# Mutating a nanobody against a Wgr family protein

The target is a Wgr family protein from Gammaproteobacteria, or possibly one domain of it.

Target sequence: MSDRIQLEPKQGINLMQPWRWENETRWYEVELTQDLFGDWLLVRRWGGLHSRHHGKKTERVFDQHAGLAMVEKIDEERKARKPPYFRMNSKHQ

Starting nanobody, numbered sequentially along the chain: EVQLVESGGGLVQAGGSLRLFCAASGFTVEDYVMAWLRQAPGKRREWVADIYAIGAKLYADSVKDRFTISRDNAKNTVSLQMNSLKPEDTAIYFCARLKKGSYPSGPIDDDDVEYWGQGTQVTVSS

Folding the sequences together gives this model.
Amino acid sequence: MSDRIQLEPKQGINLMQPWRWENETRWYEVELTQDLFGDWLLVRRWGGLHSRHHGKKTERVFDQHAGLAMVEKIDEERKARKPPYFRMNSKHQ
Amino acid sequence: EVQLVESGGGLVQAGGSLRLFCAASGFTVEDYVMAWLRQAPGKRREWVADIYAIGAKLYADSVKDRFTISRDNAKNTVSLQMNSLKPEDTAIYFCARLKKGSYPSGPIDDDDVEYWGQGTQVTVSS
Repeated sequence: MSDRIQLEPKQGINLMQPWRWENETRWYEVELTQDLFGDWLLVRRWGGLHSRHHGKKTERVFDQHAGLAMVEKIDEERKARKPPYFRMNSKHQ
Repeated sequence: EVQLVESGGGLVQAGGSLRLFCAASGFTVEDYVMAWLRQAPGKRREWVADIYAIGAKLYADSVKDRFTISRDNAKNTVSLQMNSLKPEDTAIYFCARLKKGSYPSGPIDDDDVEYWGQGTQVTVSS
């Protein structure tokens, strides 16, 4: 099954995009995607805003719902950090 | 007090369209996963669509490309645009707010829901 995640069509884009959070010094990104075998992958990246070094972690999730539930949890966790992250308005694919 | 009030149901011919609305009070719809579920006569309640706080939308395969879930944060409402309606879409449609901190895998079911609306009837004649 080839379901695609649709973000709200605020900018007229109806394709999956990474979610991004930032605080004053750091960034955090999450992408939910499928590999060639149809397995759902959650890809996390993070780093400093003024550094080209970053971390990356990929993990398999059971399905699209499970992946979105994890992104919801990540959103709550980023907002709860000290200092907190804020979810960015995504204007690019 | 949390309330969800559905409206927009009615009788429509096959191929027609309807738009359902869910007016929410007592909370901000943008902060929750909001969903539509439906129950046809003699059948179990089934998930139709959801919209996540992070903005993602998912649809059941049976309604994909015909239905669109949306929210209006200024009016604190969730809506379901239903196009190309079929007799099989006949059901009572329920607006739902999912439990905060619940992380369901797979289609949303009744155990994932914290608050229900009263339901609105949609009848599609052939």

Every structure, gain, loss and tie described here is a computational estimate rather than a measurement.

1. The first candidate is D50L/A53N/L58Y/S105W. In the starting binder, Asp50 grazes target His65, the Ala53 backbone hydrogen-bonds to target Glu72, Leu58 rests against target Gln64, His65 and Leu68, and Ser105 meets target Phe62. When binding is modelled, the result is a loss relative to the running best, here the starting design. The variant cannot be placed reliably on the target, so no single mutation can be blamed.

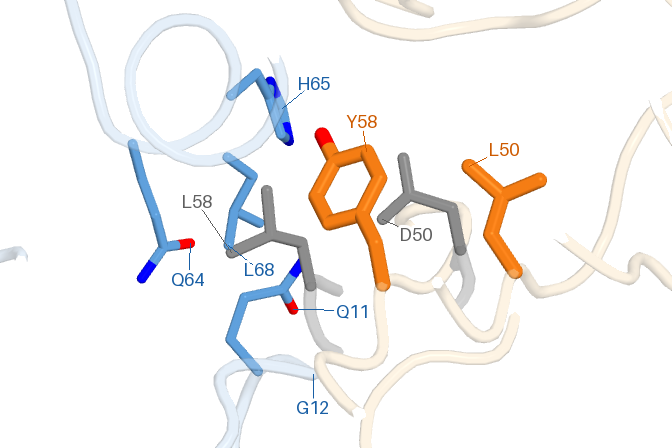
L58Y and D50L near target Gln64, His65 and Leu68, with old side chains gray, new ones orange and target residues blue. Throughout, dashed lines are the polar contacts of just the one model drawn; the text follows the consensus of the predictions, so the two can differ.

2. I51L/Y52V changes binder Ile51, which has no consistent partner, and Tyr52, which lies against Leu68 and Glu72 on a target helix. Judged against the running best, the pair confers diminished predicted binding. No dependable complex emerges, but valine is plausibly too small to cover the surface under the tyrosine ring.

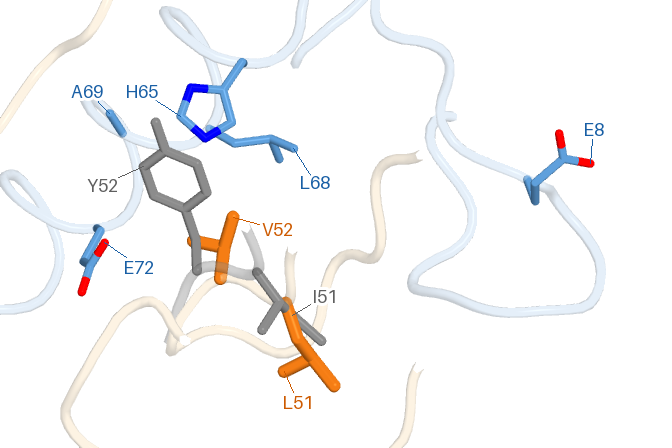
Y52V and I51L with target Glu8, Leu68 and Glu72.

3. I54V/S105R alters two binder loops. In CDR2, Ile54 nestles among target Trp19, Val71, Glu72, Asp75 and Arg87, with a backbone hydrogen bond to Glu72; in CDR3, Ser105 touches target Phe62. Put simply, the pair is predicted to make this binder stick more tightly, and it is carried forward. Val54 keeps those contacts and adds a backbone hydrogen bond to target Trp19, while Arg105 still meets Phe62. The smaller valine may let the backbone settle closer, although neither mutation is tested alone.

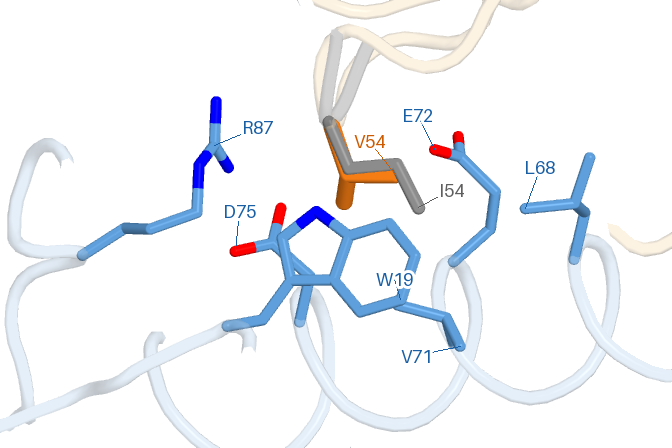
I54V among target Trp19, Val71, Glu72, Asp75 and Arg87.

4. Y52N replaces the binder ring that lies on target Leu68 and Glu72. Predicted binding goes down sharply. The variant has no trustworthy placement, but this lone mutation suggests that a short polar amide cannot replace a broad aromatic face against the helix.

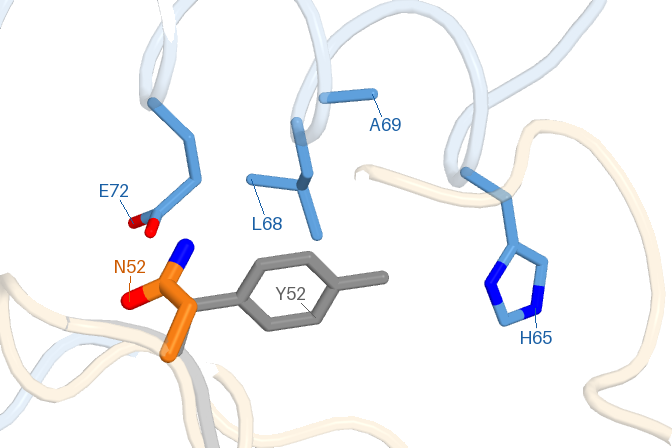
Y52N, laid onto the earlier pose, with target His65, Leu68, Ala69 and Glu72.

5. V33I enlarges a CDR1 residue of the binder that touches target Glu72. When binding is computed for this variant, the result is approximate parity with the running best, and Val33 stays. Isoleucine only brushes Glu72, suggesting a peripheral position where an extra carbon adds little.

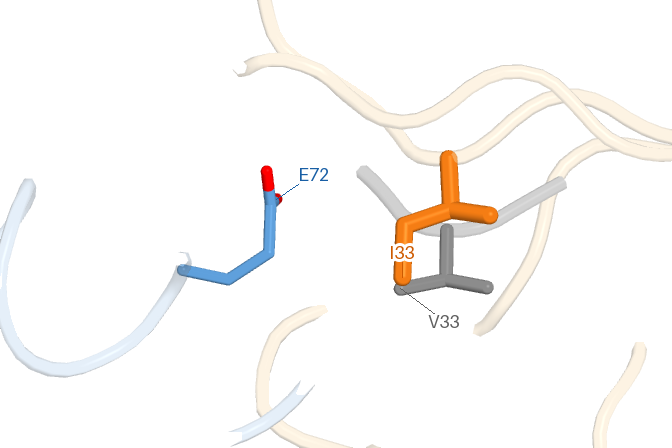
V33I beside target Glu72.

6. Y52N/K57H/L58R/P104M comes next. Binder Tyr52 and Leu58 together cover target Gln64, His65, Leu68 and Glu72, Lys57 pairs backbone to backbone with target Gln6, and Pro104 skims target His65 and Ala66. Judged against the running best, the set confers greatly diminished predicted binding. Its contacts cannot be assigned with confidence. Y52N, already damaging alone, may be enough to explain the loss.

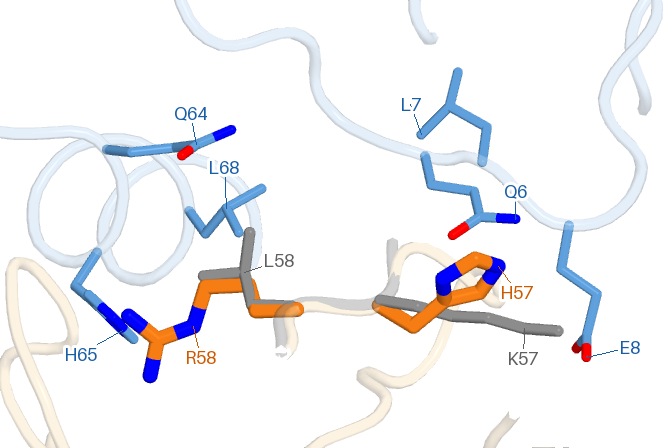
L58R and K57H, laid onto the earlier pose, with target Gln6, Gln64, His65 and Leu68.

7. K100D reverses the charge of a binder CDR3 lysine that forms a salt bridge with target Glu76. In short, the binder is expected to stick less tightly. Asp100 finds no lasting partner and the binder shifts on the target, perhaps because the two carboxylates repel each other.

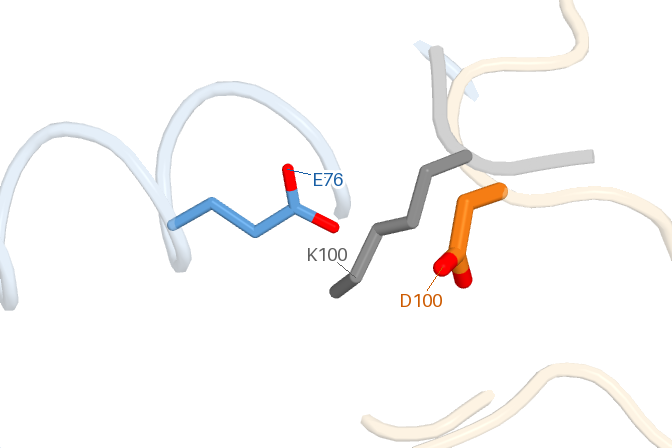
K100D and target Glu76.

8. D50N/A56L/Y103F/G106K spans CDR2 and CDR3. Binder Asp50 grazes target His65, Ala56 touches target Leu68, Tyr103 meets target Ala69 and Lys73, and the Gly106 backbone hydrogen-bonds to target Asp63. Modelled binding falls steeply. No reliable complex shows why, though long side chains in place of alanine and glycine could crowd places where the binder backbone approaches the target.

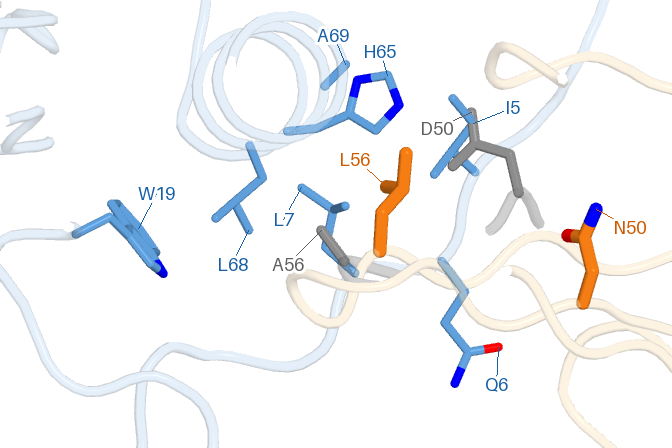
A56L and D50N with target Leu7, Trp19, His65 and Leu68.

9. K57L changes the binder's CDR2 lysine, which touches target Gln6 and shares a backbone hydrogen bond with it. When binding is modelled, the result is a gain over the running best, and the mutation is kept. Leu57 preserves these contacts and also reaches target Leu7 and Glu8. A hydrophobic side chain probably suits the nonpolar parts of this loop better than a flexible, charged one.

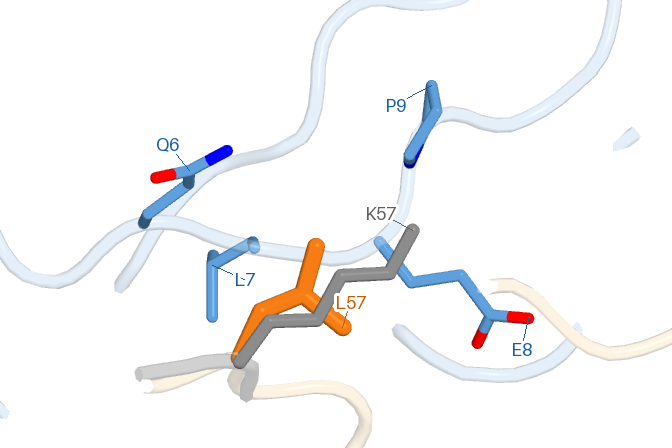
K57L alongside target Gln6, Leu7, Glu8 and Pro9.

10. Y52W exchanges the binder ring over target Leu68 and Glu72 for an indole. Judged against the running best, it confers improved predicted binding and is carried forward. Trp52 covers target His65 and Ala69 as well, and this wider coverage of the helix likely explains the gain. Elsewhere, binder Asp50 gains a hydrogen bond to target His65, while binder Val33 leaves target Glu72 and binder Lys100 loses its salt bridge, which therefore seems dispensable.

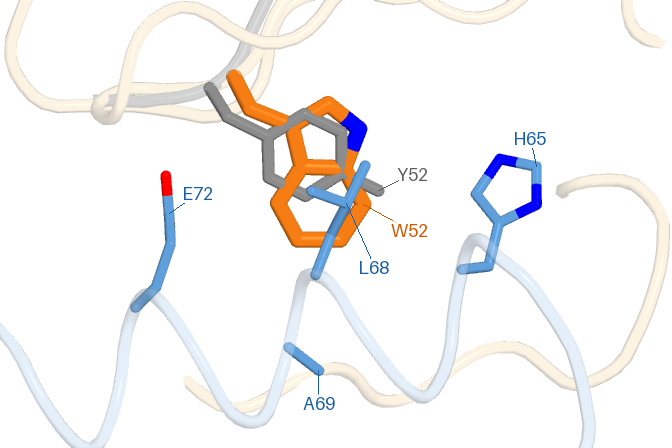
Y52W with target His65, Leu68, Ala69 and Glu72.

11. L58P replaces the binder leucine that now contacts target Ile5, Gln64, His65 and Leu68. Put simply, it is predicted to make the binder stick far less tightly. Pro58 retains only Gln64 and Leu68, and the binder moves. Its Ile51 parts from target Glu8, and its Gly55 and Leu57 lose their backbone hydrogen bonds to target Glu8 and Gln6, respectively. Proline's rigid ring probably distorts the segment that pairs with this loop.

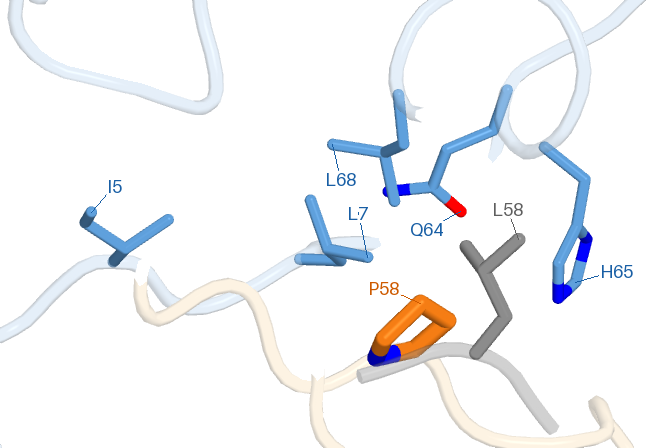
L58P with target Ile5, Gln64, His65 and Leu68.

12. L57I swaps in an isomer of the binder leucine that lies along target Gln6, Leu7 and Glu8. Predicted binding stays about where it was, and Leu57 remains. Ile57 holds the backbone bond to Gln6 but otherwise touches only Glu8, so hydrophobic character may matter more here than exact shape.

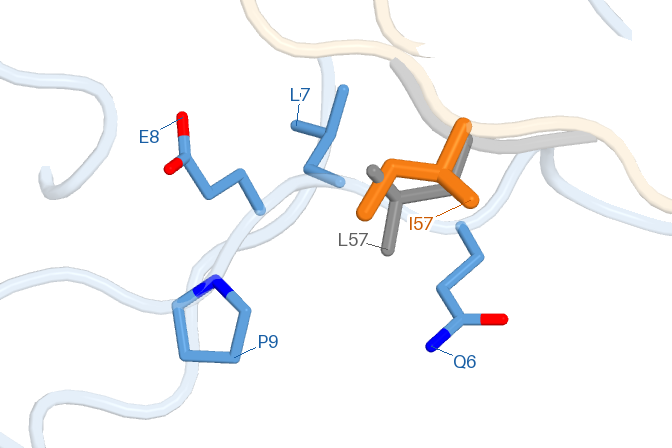
L57I beside target Gln6, Leu7 and Glu8.

13. G101F/S102G/P104Y/D112N falls entirely within CDR3. Binder Gly101 and Asp112 have no regular partners, Ser102 skims target Ala69, and Pro104 rests on target His65. When binding is computed, the result is a gain, and this candidate becomes the running best. Phe101 reaches target Glu76 and Tyr104 covers target His65 and Ala69, while binder Tyr103 gives up Ala69. Gly102 and Asn112 make no persistent contact. The new rings are the likeliest contributors, by burying more of the helix, but no mutation is isolated.

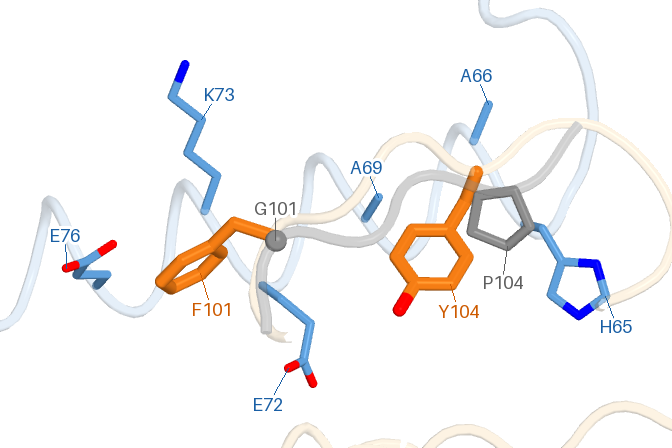
P104Y and G101F with target His65, Ala69 and Glu76.

14. V54Y/R105W changes binder Val54, seated among target Trp19, Val71, Glu72, Asp75 and Arg87, and binder Arg105, next to target Phe62. Judged against the running best, the pair confers much weaker predicted binding, with no credible bound arrangement. Tyrosine may overfill the site that valine occupies. However, Trp105 also appears in the first candidate's loss, so either mutation could be responsible.

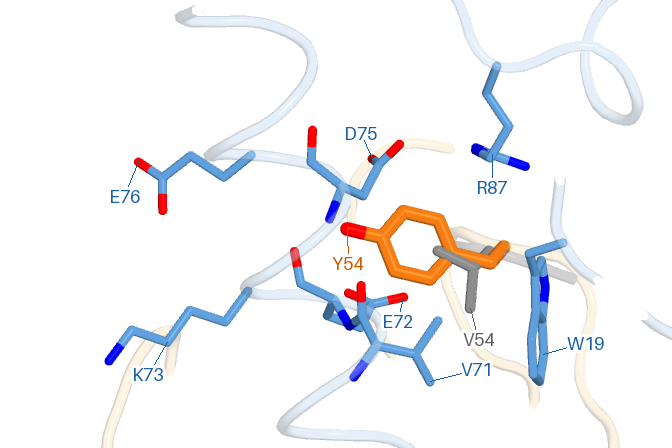
V54Y, laid onto the earlier pose, with target Trp19, Val71, Glu72, Asp75 and Arg87.

15. W52Y/A53T/L57M/D111E follows. Binder Trp52 covers target His65, Leu68, Ala69 and Glu72, the Ala53 backbone bonds to target Glu72 and Arg87, Leu57 runs along target Gln6 to Glu8, and Asp111 lacks a stable partner. In short, the binder is expected to stick less tightly. Thr53 adds a hydrogen bond to Glu72, but Tyr52 loses His65 and Ala69, Met57 loses target Leu7, and Glu111 stays unengaged. The binder shifts, and its Asp50 no longer bonds to His65. Undoing the favorable Y52W is a likely cause.

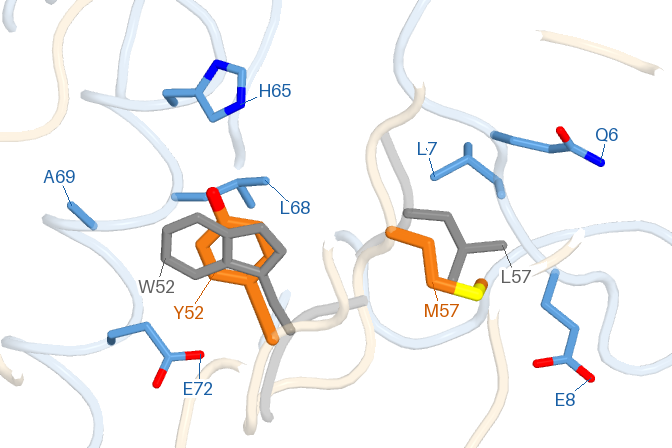
L57M and W52Y with target Gln6, Glu8, His65, Leu68 and Glu72.

16. L57F puts a ring where binder Leu57 bonds to target Gln6 and touches target Leu7 and Glu8. Computed binding essentially stays put, and leucine is retained. The binder shifts, Phe57 only grazes target Gly12 and Leu15, and binder Ala53 loses its bond to target Arg87. The contacts do not explain the tie.

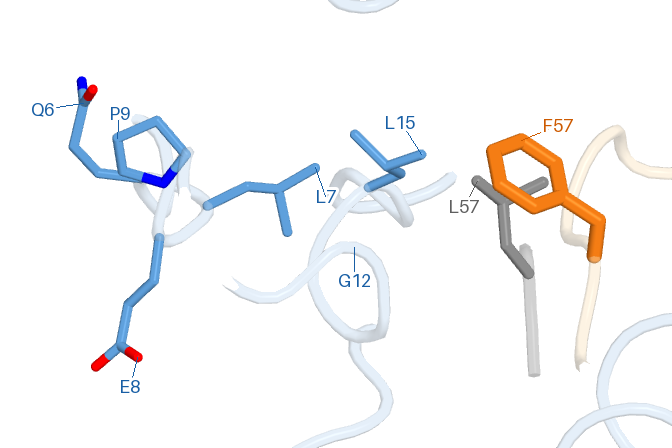
L57F with target Gln6, Leu7, Glu8, Gly12 and Leu15.

17. L57V/F101R/R105N/I108W alters binder Leu57, along target Gln6 to Glu8, and binder Phe101, Arg105 and Ile108, which meet target Glu76, Phe62 and His65, respectively. When binding is modelled, the result is a loss relative to the running best. Arg101 forms a salt bridge with Glu76, but Val57 merely brushes target Gly12, Asn105 skims target Phe62 and Ala66, and Trp108 disengages. The binder moves, and its Gly106 loses backbone bonds to target Asp63 and His65. The new charge pair apparently cannot offset these losses.

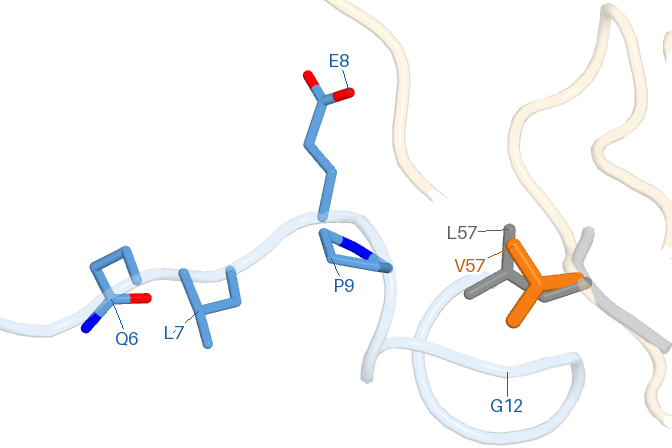
L57V with target Gln6, Leu7, Glu8 and Gly12.

18. W52Y/L57I/F101G/R105T changes binder Trp52 on the target helix, Leu57 along target Gln6 to Glu8, Phe101 at target Glu76, and Arg105 at target Phe62. Judged against the running best, the set confers diminished predicted binding. Tyr52 covers only target Leu68 and Glu72, Ile57 and Gly101 lose contact, and Thr105 keeps Phe62. The repositioned binder loses the bond from its Asp50 to target His65, although its Val33 gains target Glu72 and its Tyr103 and Tyr104 engage target Ala66. Reduced aromatic coverage of the helix plausibly outweighs these additions.

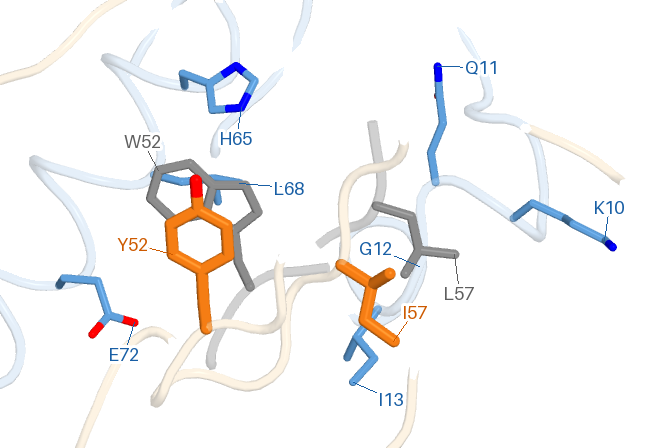
W52Y and L57I with target Gly12, His65, Leu68 and Glu72.

The overall best is candidate 13, which carries Y52W/I54V/K57L/G101F/S102G/P104Y/S105R/D112N. It is predicted to bind far better than the starting design, and its interface is modelled with confidence.

Final sequence: EVQLVESGGGLVQAGGSLRLFCAASGFTVEDYVMAWLRQAPGKRREWVADIWAVGALLYADSVKDRFTISRDNAKNTVSLQMNSLKPEDTAIYFCARLKKFGYYRGPIDDDNVEYWGQGTQVTVSS

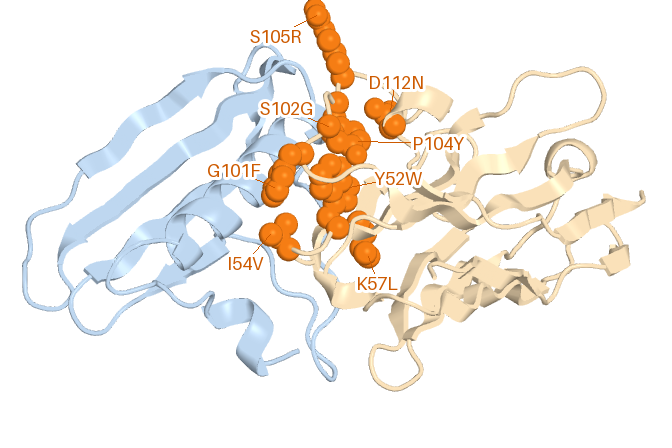
The final complex, with the target pale blue, the binder pale orange and side chains that differ from the start as orange spheres.

The predictions favor a binder that covers the target's helical face from Gln64 to Glu76 and pairs its backbone with the target loop at Gln6 and Glu8. In the binder's CDR2, the clearest preferences are tryptophan at 52 and a hydrophobic residue at 57, where leucine, isoleucine and phenylalanine fare about equally. Compact Val54 fits beside target Trp19, and Leu58 bridges helix and loop. In CDR3, rings at 101 and 104 are favored alongside Arg105, Gly106 and Ile108, though this evidence comes only from combined mutations.

The predictions disfavor a small residue at binder position 52, proline at 58 and aspartate at 100. With less certainty, they also argue against bulky replacements at 54, 56 and 106, and against tryptophan at 105 or 108.